Minibinder variants against the mercuric resistance operon regulatory protein

The target was the bacterial mercuric resistance operon regulatory protein.

Target sequence: MKTSGAEATLLKIGQVAAECGVSVDTLRYYERLGLVPKPVRTASGYRLYDRRILERLSFIKRAQSFGFTLEEIKQLLQLPTAEPRTCAEVLQVIEHKLDDLDRRYEEIKRLRRELAAYKAECERALAGRKSCPVIEDFLHPSSRAAKPRRGRKRE

Starting binder sequence: GPSPALARRITRAVQRHLTLRDEDFEELSRNPEGRDMAYEIVDFYGFSRADLAAIFAALDAAQ

All structures and binding outcomes here were computed, and none was checked by experiment.

The first mutant, N31D, greatly improved predicted binding and became the incumbent. The starting binder had no reliable placement on the target, whereas this one settled into a pose in which its loop residue D31 formed a salt bridge with target R32. Asparagine and aspartate are nearly the same size, so the added negative charge probably made the difference.

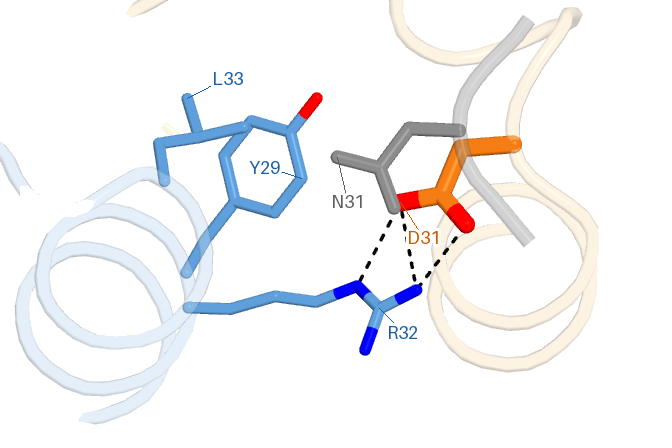
Binder swap N31D, with the old side chain in gray, the new one in orange and target Y29, R32 and L33 in blue. Throughout, dashed lines are the polar contacts of just the one model drawn; some don't hold up in repeat predictions, and the text doesn't count them.

For D24L, the computed verdict was strongly unfavorable. In the incumbent, D24 on helix 2 lay against target T69 and L70 and hydrogen-bonded to the L70 backbone. With leucine, no dependable pose emerged. A hydrocarbon side chain cannot accept that hydrogen bond, which may explain the loss.

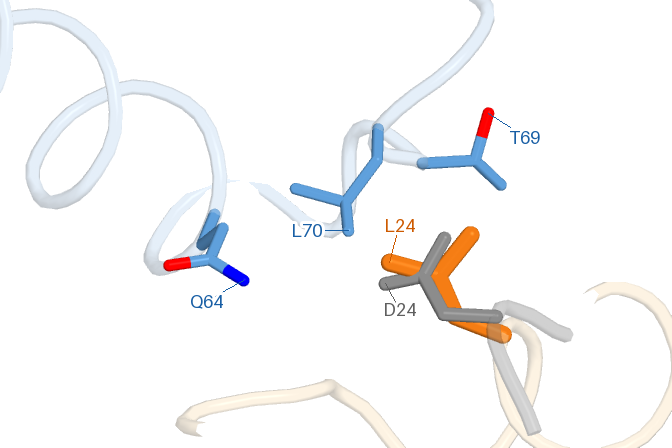
D24L overlaid on the earlier pose, with target Q64, T69 and L70.

According to the prediction, L28F made the binder no better or worse at holding the target. Both leucine and phenylalanine at this helix 2 position rested against target Y29, so the ring seemed an adequate nonpolar substitute. A backbone hydrogen bond between binder T19 and target Y30 disappeared without evident cost. The incumbent kept L28.

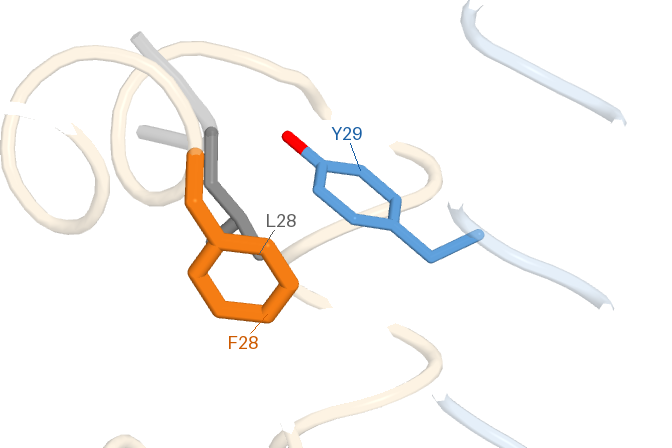
L28F beside target Y29.

The mutant combining D24I and D31V was expected to bind far more weakly than the incumbent. It could not be placed with confidence. The swaps removed both the carboxylate that bonded to the backbone of target L70 and the one that paired with target R32, and either loss might have been enough.

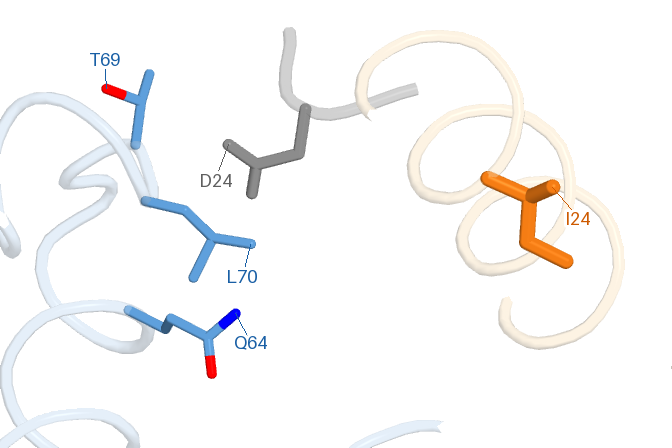
D24I overlaid on the earlier pose, with target Q64, T69 and L70.

The bottom line on E33D with M37F was much poorer predicted binding. On the incumbent's helix 3, E33 leaned on target R32 and formed a salt bridge with it, while M37 contacted target D25 and Y29. The mutant had no convincing pose. Aspartate may have been too short, or phenylalanine too rigid, but the effects could not be separated.

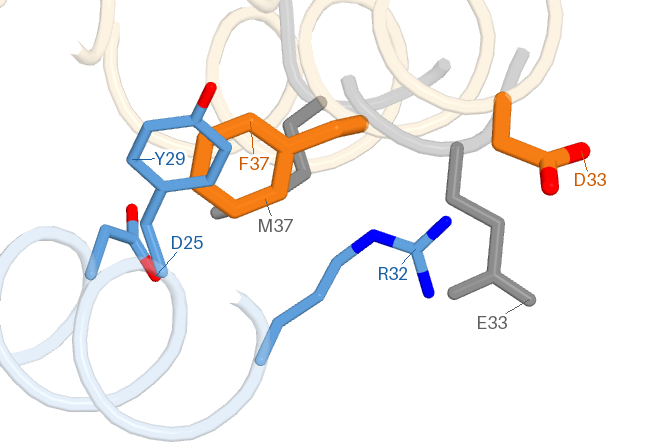
E33D and M37F overlaid on the earlier pose, with target D25, Y29 and R32.

L18T with T19L sharply weakened modelled binding. Binder L18, on helix 1, had touched target D25 and made a backbone hydrogen bond to target T26. In the adjoining loop, binder T19 had hydrogen-bonded to the same T26 and made backbone hydrogen bonds to target Y30 and Q64. Exchanging the two side chains left the pose uncertain, plausibly because it displaced both a hydroxyl and a packing surface.

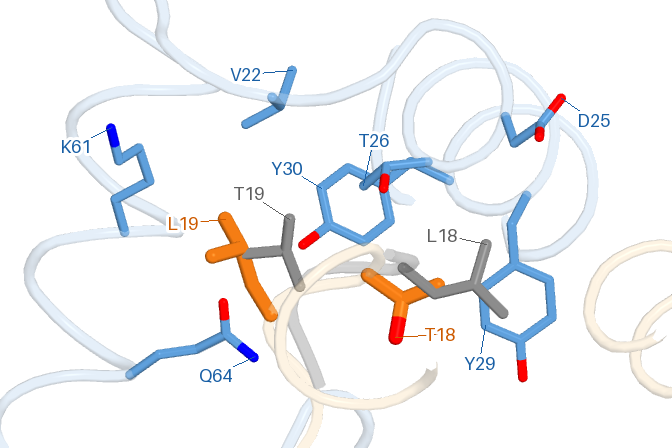
L18T and T19L among target residues including D25, T26, Y30 and Q64.

For L28Y, the predicted verdict was heavily unfavorable. The tyrosine still met target Y29, but binder T19 lost its hydrogen bonds to target T26 and Y30, and binder M37 parted from Y29. Binder R21 gained contact with target G67 and came near the like charge of target R104. Since phenylalanine had been tolerated, the extra hydroxyl was the likely cause, perhaps by shifting the whole binder.

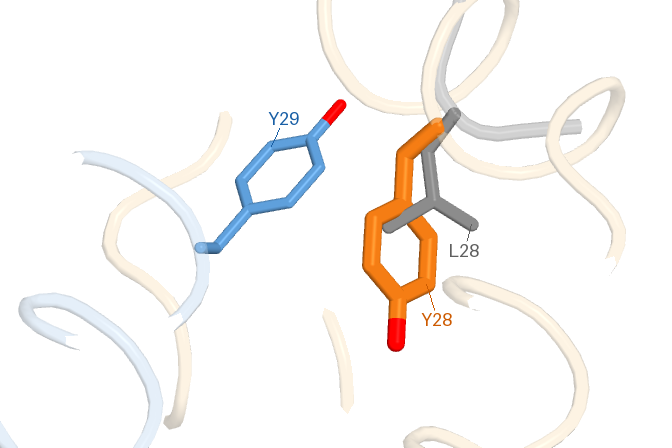
L28Y beside target Y29.

In the prediction, L18Y made the binder far worse at holding the target. Leucine's contacts with target D25 and T26 gave way to an unresolved pose. The larger ring may not have fitted so close to the hydrogen bonds around T26. A preference for leucine's shape would also agree with the mutant containing L18T.

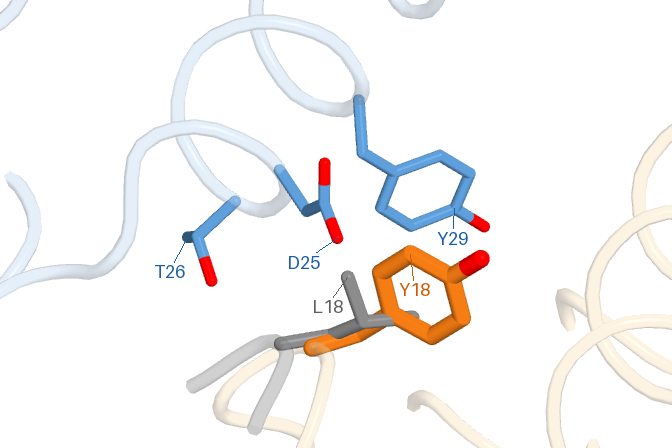
L18Y with target D25, T26 and Y29.

For the L28V and M37L mutant, expected binding fell far below the incumbent's. Both original side chains had pressed against target Y29, and no trustworthy pose remained without them. The replacements were still hydrophobic but shorter and differently branched, suggesting that reach or shape mattered at one or both positions.

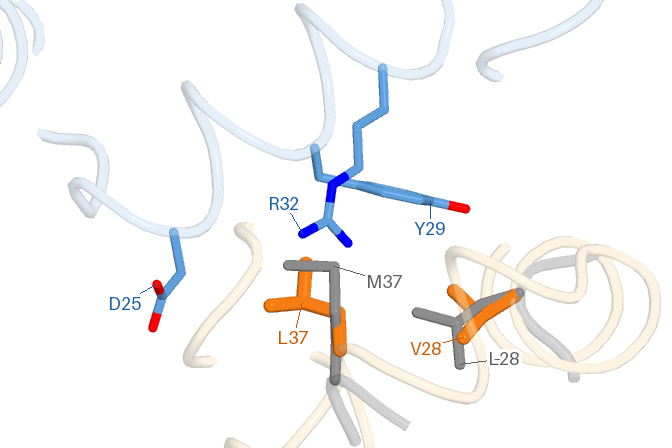
L28V and M37L with target D25, Y29 and R32.

D31Y came down to much poorer predicted binding. It removed the binder carboxylate that paired with target R32, and the placement became doubtful again. Tyrosine, like the starting asparagine, is neutral, which supported the inference that this loop position needed a negative charge.

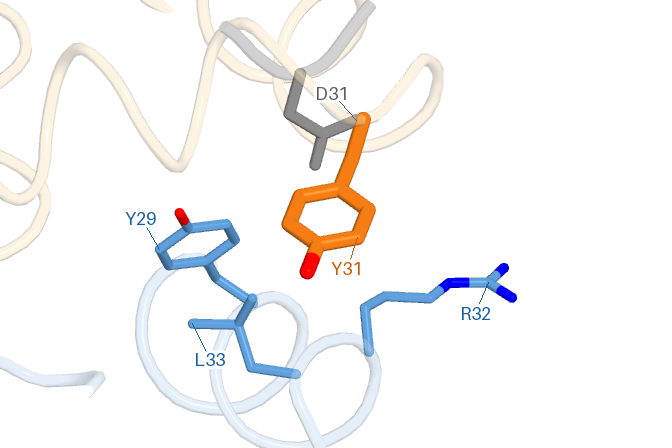
D31Y with target Y29, R32 and L33.

H17R with R21N improved predicted binding, and both swaps joined N31D in the incumbent. On helix 1, R17 kept histidine's backbone hydrogen bonds to target S23 and T26, added packing against S23, and turned a hydrogen bond with target D25 into a salt bridge. In the binder's loop, R21 had lain against target Q64 and bonded to its backbone, whereas N21 only grazed target G67, F68 and T69. Binder L18 also lost its backbone bond to T26, and binder M37 its contact with D25. The new charge pair may have outweighed these losses, though neither swap was tested alone.

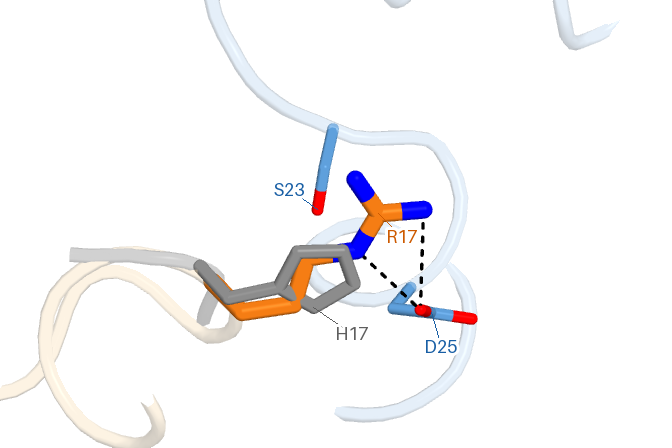
H17R with target S23 and D25.

On D24T with E33Q, the modelled verdict was strongly unfavorable. No credible pose was found. Threonine may have been unable to reproduce aspartate's hydrogen bond to the backbone of target L70, and glutamine kept glutamate's length but lacked the charge for a salt bridge with target R32. Either swap could have been responsible.

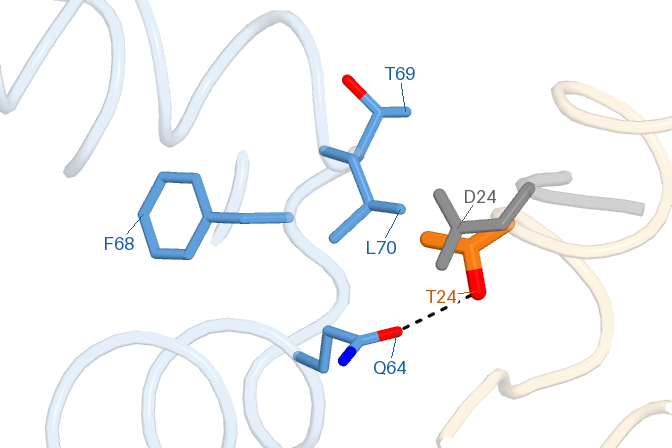
D24T with target Q64, F68, T69 and L70.

According to the prediction, M37E left the binder worse at holding the target. Methionine had sat against target Y29, which glutamate only brushed. Binder L18 picked up contact with Y29, but binder E33 stopped packing against target R32. A charged group was probably a poorer partner for the aromatic ring than methionine's nonpolar chain.

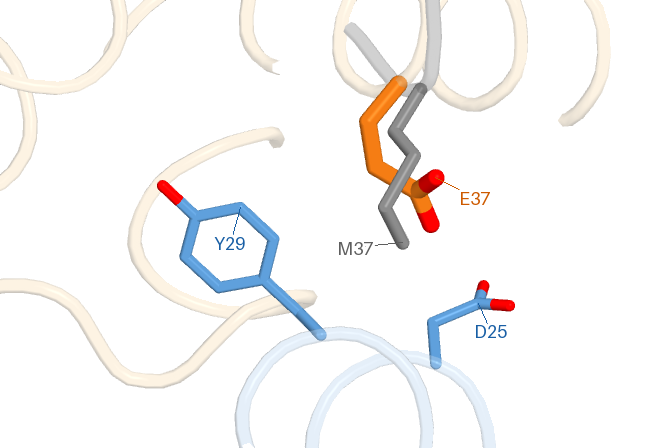
M37E with target D25 and Y29.

The M37Y and F44K mutant was expected to bind more strongly than the incumbent, and replaced it. Where M37 had reached only target Y29, Y37 spread across target R28, Y29 and R32. Further along helix 3, F44 had made no consistent target contact, while K44 formed a salt bridge with target D25, which binder I41 now also touched. Broader packing and the added charge pair were both plausible contributors, in unknown shares.

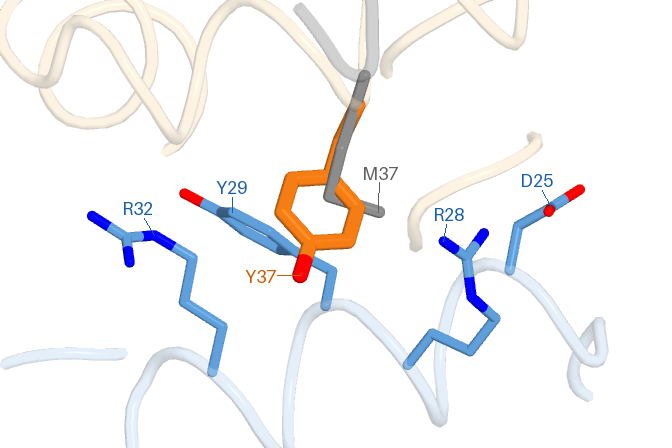
M37Y with target D25, R28, Y29 and R32.

The upshot of D24E with E40N was much poorer computed binding. Binder E24 kept aspartate's contacts with target T69 and L70 and added a hydrogen bond to target Q64. On helix 3, E40N removed a like charge near target D25 and left no lasting contact. The backbone bond between binder T19 and target Y30 was lost, but L28F had shed it harmlessly, so the contacts did not explain this drop.

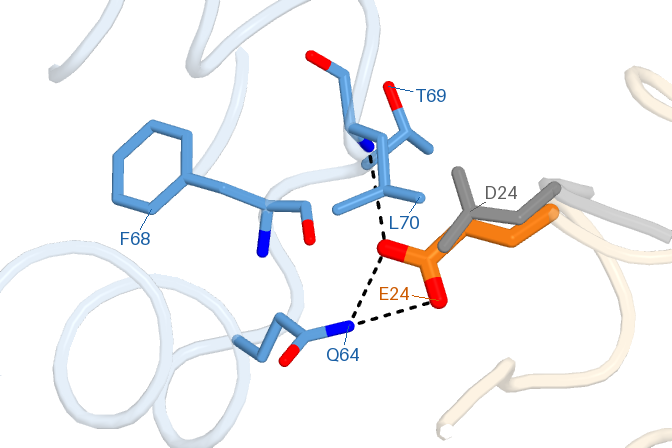
D24E with target Q64, F68, T69 and L70.

D31E with Y37D greatly weakened predicted binding. The binder no longer had a well-defined pose. Position 31 kept its charge, though the longer chain may have suited target R32 less well, and position 37 lost the ring that had covered target R28, Y29 and R32. Harm from an acid at 37 would agree with M37E, but this pair did not isolate it.

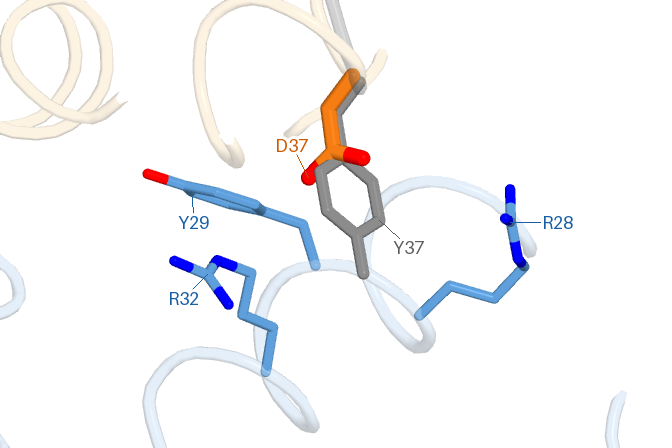
Y37D overlaid on the earlier pose, with target R28, Y29 and R32.

The best design overall carried H17R, R21N, N31D, M37Y and F44K. It ranked far above the start, with a confidently predicted interface.

Final binder sequence: GPSPALARRITRAVQRRLTLNDEDFEELSRDPEGRDYAYEIVDKYGFSRADLAAIFAALDAAQ

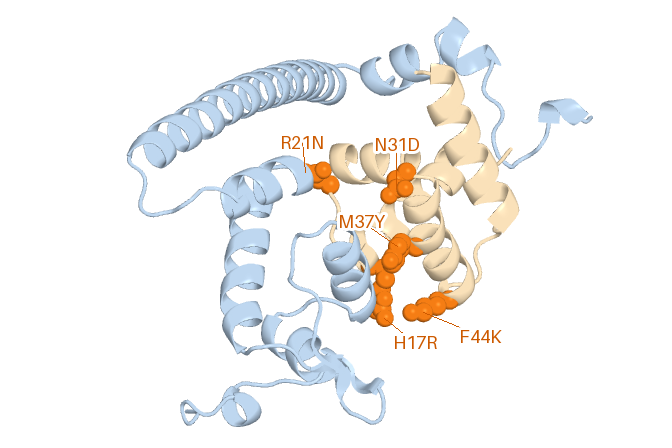
The final complex, with the target in pale blue, the binder in pale orange and the side chains that differ from the start as orange spheres.

The predictions favored a binder that met the target's charges with opposite ones: acidic D31 and E33 facing target R32, and basic R17 and K44 facing target D25. The evidence was firmest for D31, since the others were only changed in pairs. Around target Y29, they favored leucine or phenylalanine at binder position 28 and a large uncharged side chain at 37, tyrosine in the best design. They also favored keeping binder L18 and T19 beside target D25 and T26, and aspartate at binder position 24 against the backbone of target L70.

The swaps to avoid, by these predictions, were tyrosine at binder positions 18 or 28, a neutral residue at 31 and an acid at 37. Every mutant that replaced binder D24 also fared far worse, even the one that kept its charge, although only leucine was tested there alone.